Editing a nanobody against a cold-shock domain protein

The starting design was a nanobody modelled with all three CDR loops against a CSD domain-containing protein from a Candidatus Aminicenantes bacterium. Structure-based predictions, rather than experiments, are the source of every pose and binding effect described here. Residues are numbered sequentially along each chain, not by an antibody scheme.

Target sequence: MRGMVKFFNVKKGYGFIDREDKQGDIFFHVTDVLESRHLEQNDKVEFEMGEGKNGKKKAVRIRRVK

Starting nanobody: QVKLEESGGGSVQTGGSLRLTCAASGRTFSLYAMGWFRQAPGKEREFVSGILWDYDYTGYADSVKGRFTISRDNAKNTVDLQMNSLKPEDTAIYYCAAARRLSIRFKEEYFDYWGQGTQVTVSS

The predicted pose of the binder on its target:
Amino acid sequence: MRGMVKFFNVKKGYGFIDREDKQGDIFFHVTDVLESRHLEQNDKVEFEMGEGKNGKKKAVRIRRVK
Amino acid sequence: QVKLEESGGGSVQTGGSLRLTCAASGRTFSLYAMGWFRQAPGKEREFVSGILWDYDYTGYADSVKGRFTISRDNAKNTVDLQMNSLKPEDTAIYYCAAARRLSIRFKEEYFDYWGQGTQVTVSS
Repeated sequence: MRGMVKFFNVKKGYGFIDREDKQGDIFFHVTDVLESRHLEQNDKVEFEMGEGKNGKKKAVRIRRVK
Repeated sequence: QVKLEESGGGSVQTGGSLRLTCAASGRTFSLYAMGWFRQAPGKEREFVSGILWDYDYTGYADSVKGRFTISRDNAKNTVDLQMNSLKPEDTAIYYCAAARRLSIRFKEEYFDYWGQGTQVTVSS
């Protein structure tokens, strides 16, 4: 699945991705970003849907798309 | 289902303050966000402020930024809107709303549950 980093709090290590399918934003934590890649706002990314807390989804195996 | 109940509305003079509270009950674990919208007579409903349920992220309409503060208490399932430096143009019915989809822009179309509204009147 593809999306764009919409918000990234570097200090707390989390952000949100605007999903290409337009079914809402999705949370991510920096520990789920592959290869220690540095993400920035507006970076295009590819990711998988994973299970977050309370049955809510998060993005996992996140990588920047060139 | 989720039920939302607003309280704290009323009348104040220009420059005054009010604190609105929204209490959520029911299946609140499914909520991603809560927020406040308002509708003045003859105008369309507009976003005021929103807060994500599980993250430290808030949003404000430009017209209220710096004057209004949104906060939440997950243990009580409440969201508060502290409204300071009130102006006559803040006069409206204020609605609490809750969303089952995440949007950090707090898109109104994502809000599935709505309270009955509470009147806020700011006089000169």

The nanobody sat across the aromatic face of the target's strands. From CDR2, Leu52 rested on target Phe16, Tyr55 on target Phe16 and Phe27, and Tyr57 on target Phe7. Binder Asp54 and Asp56 formed salt bridges with target Lys56 and Lys12, respectively, and Asp56 also made a backbone hydrogen bond with target Tyr14. CDR1 met target Lys56 through Leu31 and Tyr32.

From CDR3, Leu102 and Ile104 converged on target Phe16 and made backbone hydrogen bonds with target Asp25. Ile104 also leaned against target Lys6, with binder Arg105 nearby, while binder Tyr110 lay on target Gly24. This design was the first template, meaning the best so far, from which each variant was made and against which it was judged.

The first variant, Tyr32Thr/Ile104Leu, was inferior by the score. The shorter threonine only grazed target Lys56, where the tyrosine had lain against it, although binder Phe29 gained a backbone hydrogen bond to that lysine. Leucine kept target Phe16 and the bond to Asp25, but shifted from Lys6 toward Phe7 and Asp25. Either edit could have been responsible.

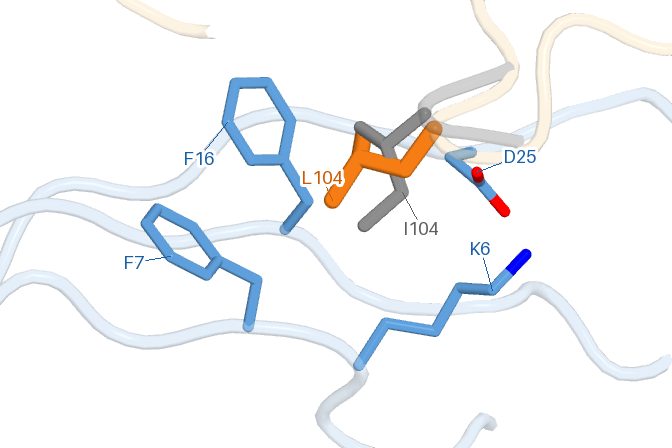
Ile104Leu beside target Lys6, Phe7, Phe16 and Asp25, with the old side chain gray, the new one orange and target residues blue. The close-ups each come from a single predicted structure, whose polar contacts are dashed; the text counts only contacts that most of the models share.

With Phe29Ser/Asp54Ile, computed binding went up. Phe29 had hardly reached target Lys56, whereas Ser29 made a backbone hydrogen bond to it. Ile54 gave up the salt bridge and instead nestled against target Asn54 and Lys56, and binder Tyr57 extended its contact to target Phe16. A lysine's hydrocarbon stem can be a better partner than its solvated charge, which may explain the gain, though the edits were not separated. This variant became the template.

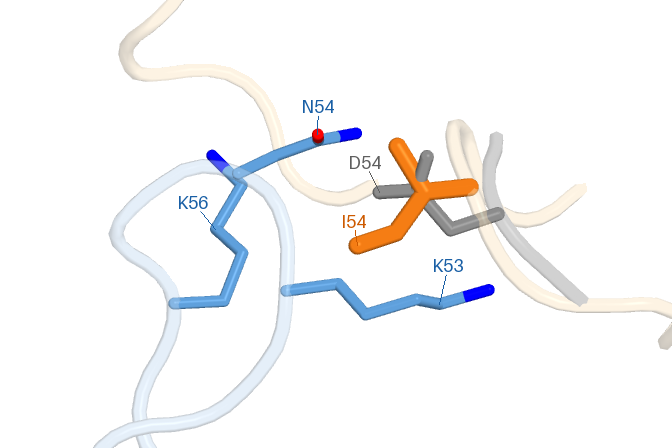
Asp54Ile with target Lys53, Asn54 and Lys56.

Ile104Ala/Tyr110Arg was predicted to destabilize the complex severely, and no reliable pose emerged. In the template, Ile104 had lain against target Lys6 and Phe16, while Tyr110 covered target Gly24 and hydrogen-bonded to the backbone of target Lys22. Alanine removes much of a hydrophobic anchor and arginine adds charge near a lysine-rich surface, so both were plausible liabilities.

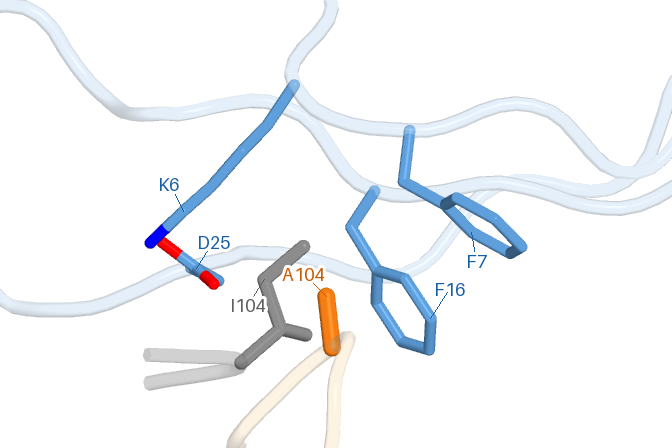
Ile104Ala with target Lys6, Phe7, Phe16 and Asp25.

Computed binding went down for Ser30Ala/Ile104Trp. Binder position 30 was marginal to target Lys56 with either side chain. Tryptophan retained the isoleucine's contacts and added target Phe7, so the contacts did not explain the loss. The bulky indole may simply have fitted less comfortably.

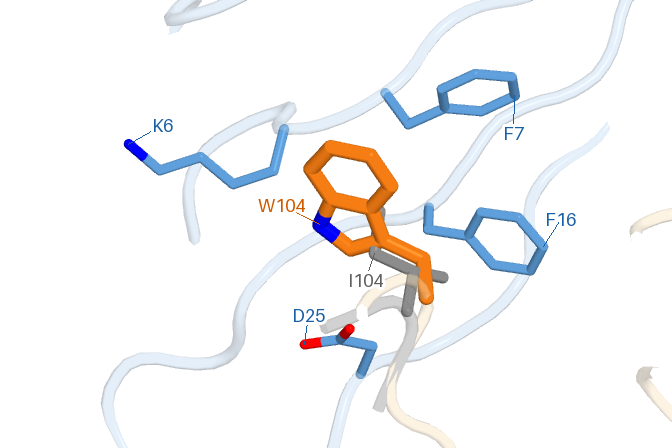
Ile104Trp with target Lys6, Phe7, Phe16 and Asp25.

Tyr57Phe/Ile104Leu was far inferior by the score. Leu104 preserved the old contacts and reached target Phe7, but Phe57 lost target Phe16 and only brushed Phe7, both of which the tyrosine had engaged. That was a large retreat for the removal of a hydroxyl, and the change in branching at 104 may have contributed.

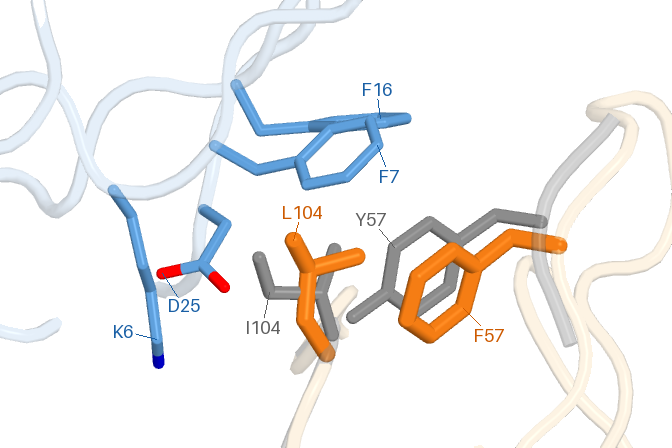
Ile104Leu and Tyr57Phe with target Lys6, Phe7, Phe16 and Asp25.

The single edit Leu102Phe was predicted to destabilize the complex. Like leucine, phenylalanine lay against target Phe16 and Asp25 and kept the main-chain hydrogen bond with Asp25. The larger, more rigid ring found no new partner, and the contacts gave no clear reason for the decline.

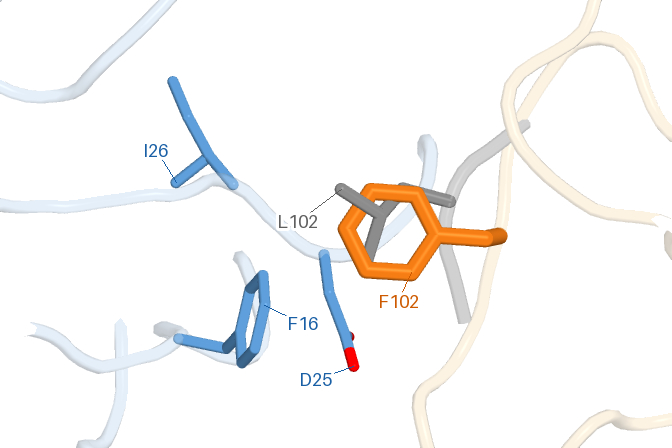
Leu102Phe with target Phe16, Asp25 and Ile26.

For Tyr57Leu/Ile104Thr, computed binding went down sharply. Leu57 held target Phe7 but not Phe16. Thr104 kept target Phe16 and added a hydrogen bond to Asp25, yet lost Lys6, and binder Ile54 slipped off target Asn54. The new polar contact apparently could not make up for thinner hydrophobic cover.

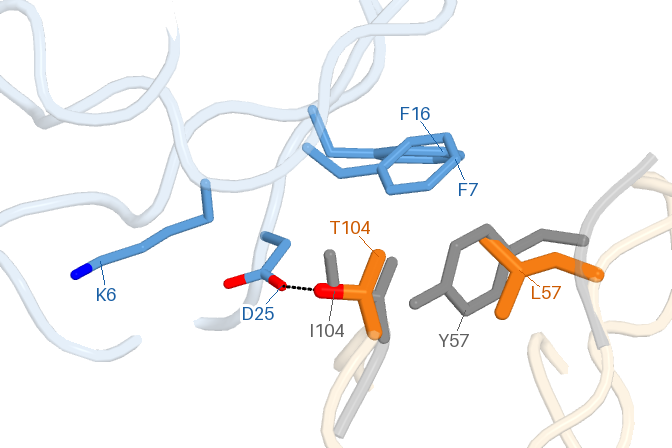
Ile104Thr and Tyr57Leu with target Lys6, Phe7, Phe16 and Asp25.

Ser103His/Arg105Asp was predicted to stabilize the complex. Arg105 had placed a positive charge beside target Lys6, and aspartate turned that repulsion into a salt bridge. Ser103 had scarcely met target Asp25, whereas histidine settled on target Gly24, which binder Tyr110 no longer covered. Binder Leu102 also reached target Ile26. The charge reversal was the most obvious explanation, but the histidine may have shared the credit. Both edits passed into the new template, in which Ile104 also touched target Phe7.

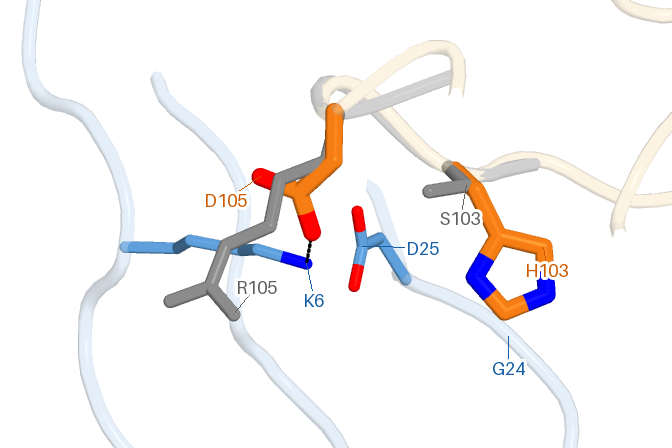
Arg105Asp and Ser103His with target Lys6, Gly24 and Asp25.

Ser29Gly/Ile104Thr proved far inferior by the score. Glycine preserved the backbone hydrogen bond to target Lys56. Threonine again added a hydrogen bond to target Asp25, but left Lys6 and Phe7, keeping only Phe16 of the isoleucine's packing partners. The contacts pointed to position 104, although extra flexibility from the glycine could not be excluded.

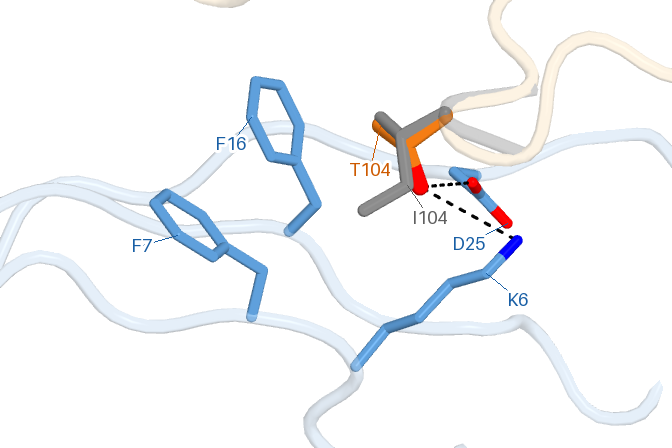
Ile104Thr with target Lys6, Phe7, Phe16 and Asp25.

Ser29Gln left computed binding essentially unchanged, and the template kept its serine. The hydrogen bond to target Lys56 persisted, as expected of a backbone contact that needs no particular side chain.

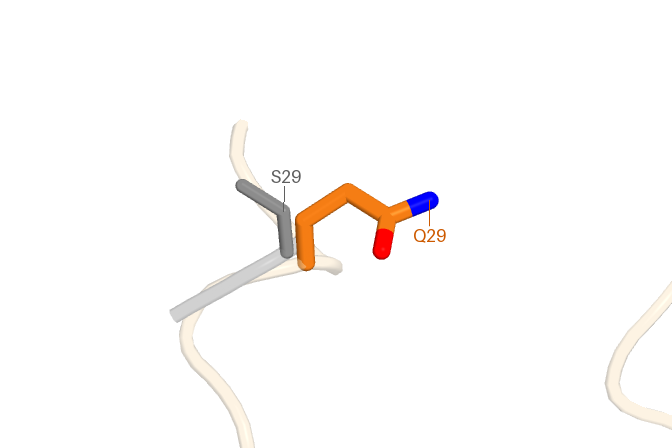
Ser29Gln, with no target residue near enough to be drawn.

Ile104Glu was predicted to destabilize the complex greatly, and the variant could not be placed with confidence. Isoleucine had filled the space among target Lys6, Phe7 and Phe16. Glutamate might have paired with the lysine, but in that pose it would have set a carboxylate against aromatic rings and near target Asp25. As a lone edit, it showed how much position 104 mattered.

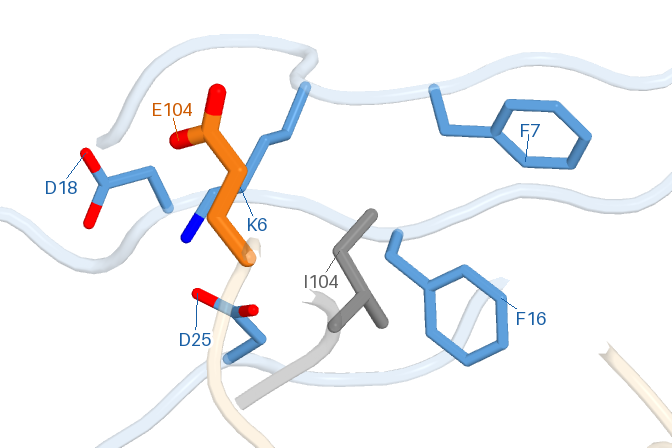
Ile104Glu laid onto the template's pose, with target Lys6, Phe7, Phe16, Asp18 and Asp25.

Leu31Met was about level with the template by the score and was not retained. Both residues engaged target Lys56 through a backbone hydrogen bond, so exchanging one hydrophobic side chain for another presumably made little difference.

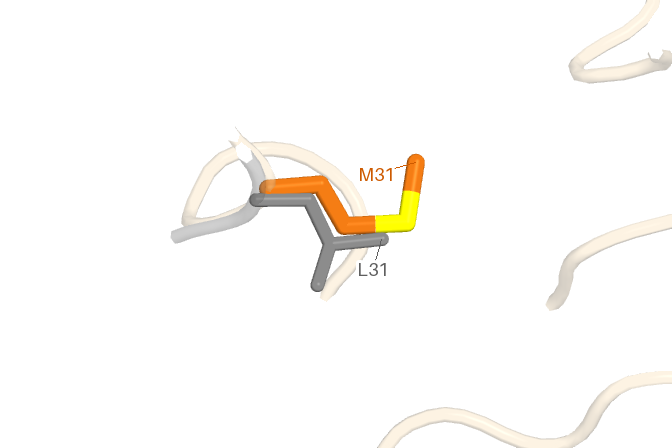
Leu31Met, with no target residue in drawing range.

Computed binding went down with Ser30Thr/Tyr55Phe. Position 30 remained at the fringe of target Lys56, and Phe55 lay on target Phe16 and Phe27 just as the tyrosine had. Binder Asp105 came close to the like charge of target Asp25. That approach or the missing hydroxyl might have mattered, but the contacts did not settle it.

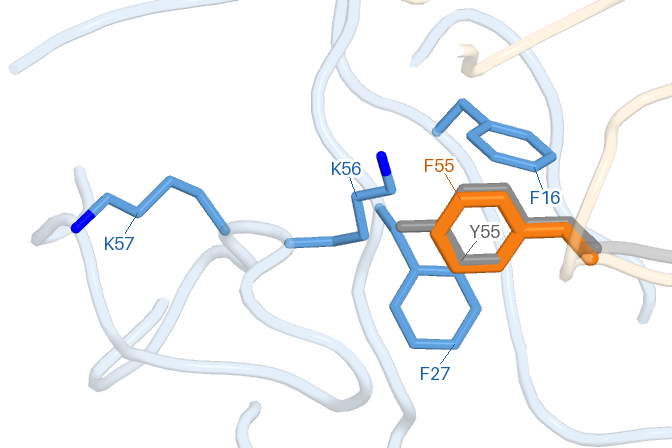
Tyr55Phe with target Phe16, Phe27, Lys56 and Lys57.

Tyr55Leu was much inferior by the score. Leucine kept target Phe16 and Phe27 and even added Tyr14, but neighbouring binder Asp56 lost both its salt bridge to target Lys12 and its backbone hydrogen bond with Tyr14. The tyrosine ring therefore seemed to hold this stretch of CDR2 in position, besides covering the aromatic surface.

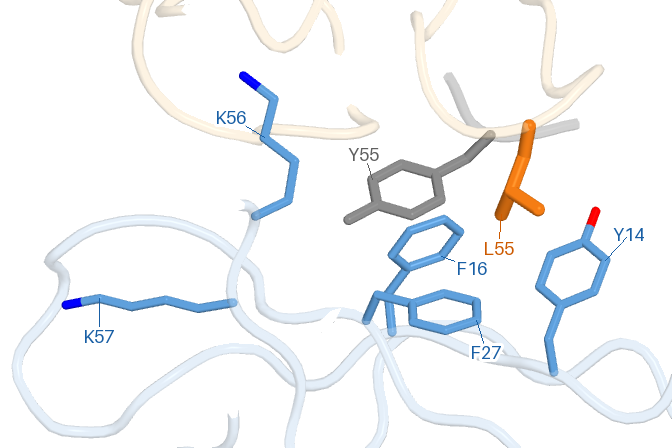
Tyr55Leu with target Tyr14, Phe16, Phe27, Lys56 and Lys57.

Tyr32Thr, now on its own, was predicted to destabilize the complex. As before, threonine fell short of target Lys56, and this time binder Leu102 also lost target Ile26. A broad ring probably suits the lysine's long side chain better. This edit may thus have accounted for the first variant's decline, leaving the effect of Ile104Leu uncertain.

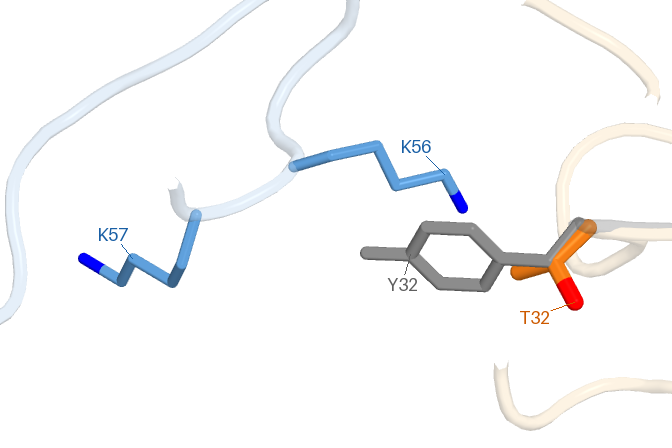
Tyr32Thr with target Lys56 and Lys57.

With Tyr57Val, computed binding went down. Valine stayed on target Phe16 but lost Phe7. Like phenylalanine and leucine earlier, it failed to bridge the two rings, which suggested that tyrosine's reach and orientation were what counted.

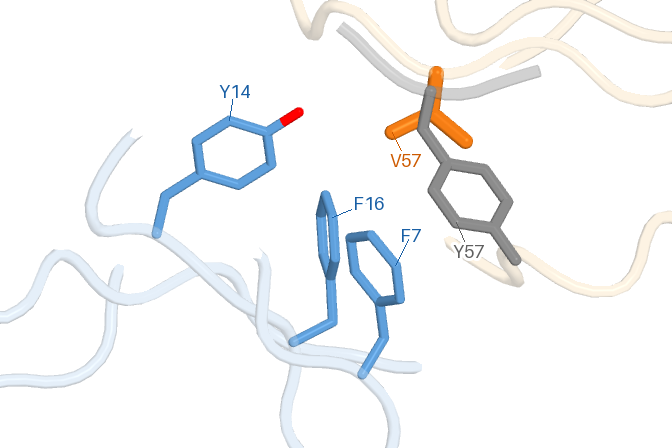
Tyr57Val with target Phe7, Tyr14 and Phe16.

Trp53Leu was superior by the score and became the template. Neither side chain made persistent contact with the target, and the contact gained, binder Asp105 approaching target Asp25, looked unfavorable. The contacts did not explain this result. A smaller residue may have let CDR2 settle better.

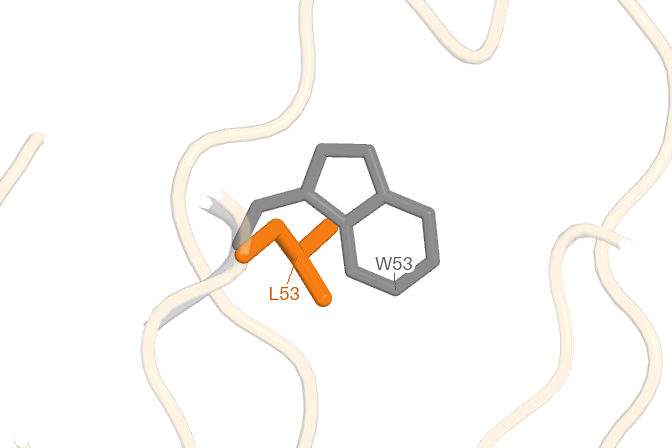
Trp53Leu, with no target residue close enough to show.

Tyr55Gln/Tyr57Glu sent computed binding down steeply. Gln55 kept target Phe27 but exchanged Phe16 for Tyr14. Glu57 still touched target Phe7 and Phe16, and gained both packing and a hydrogen bond with Tyr14. Binder Leu31 and Tyr32 made hydrogen bonds involving the backbone with target Lys56 and Lys57, respectively, and Ile54 reached target Phe27. However, binder Asp56 again lost its links to target Lys12 and Tyr14. The added contacts were probably poor compensation for that loss and for putting polar groups on an aromatic surface.

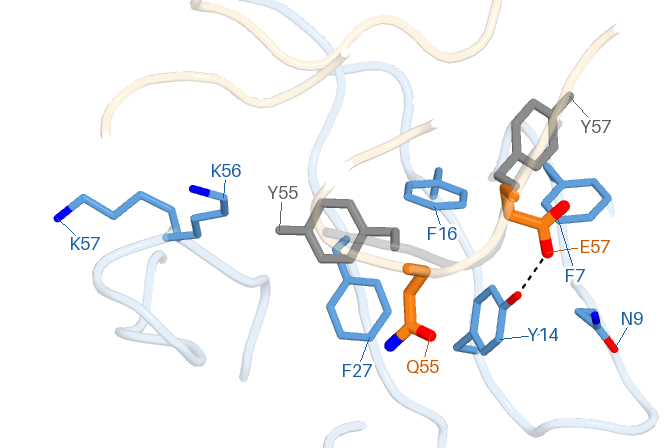
Tyr57Glu and Tyr55Gln with target Phe7, Asn9, Tyr14, Phe16, Phe27, Lys56 and Lys57.

The best design overall carried Phe29Ser/Trp53Leu/Asp54Ile/Ser103His/Arg105Asp. It was far superior to the start by the score, and its interface was predicted with confidence.

Final nanobody: QVKLEESGGGSVQTGGSLRLTCAASGRTSSLYAMGWFRQAPGKEREFVSGILLIYDYTGYADSVKGRFTISRDNAKNTVDLQMNSLKPEDTAIYYCAAARRLHIDFKEEYFDYWGQGTQVTVSS

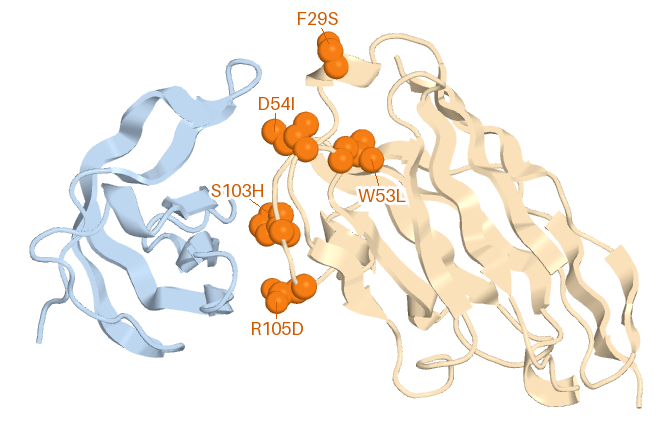
The whole final complex, with the target pale blue, the binder pale orange and side chains that differ from the start as orange spheres.

For this target, the predictions favored hydrophobic cover of its Phe7, Phe16 and Phe27, supplied by binder Leu52, Tyr55, Tyr57, Leu102 and Ile104. Tyrosine was preferred at 55 and 57, and medium-sized aliphatic side chains at 102 and 104, where the backbone also bonded to target Asp25. No variant that replaced any of those four residues matched its template.

Around that core, the predictions favored acidic binder residues at 56 and 105, facing target Lys12 and Lys6, with His103 over target Gly24. Target Lys56 was well served by packing from binder Tyr32 and Ile54, without a salt bridge. Leucine was preferred to tryptophan at binder position 53, while 29 and 31 tolerated some variation. The changes to avoid were small, polar or charged residues on the aromatic face, extra bulk at 102 and probably 104, a likely repulsive positive charge beside target Lys6, and any edit that pulled binder Asp56 away from its partners.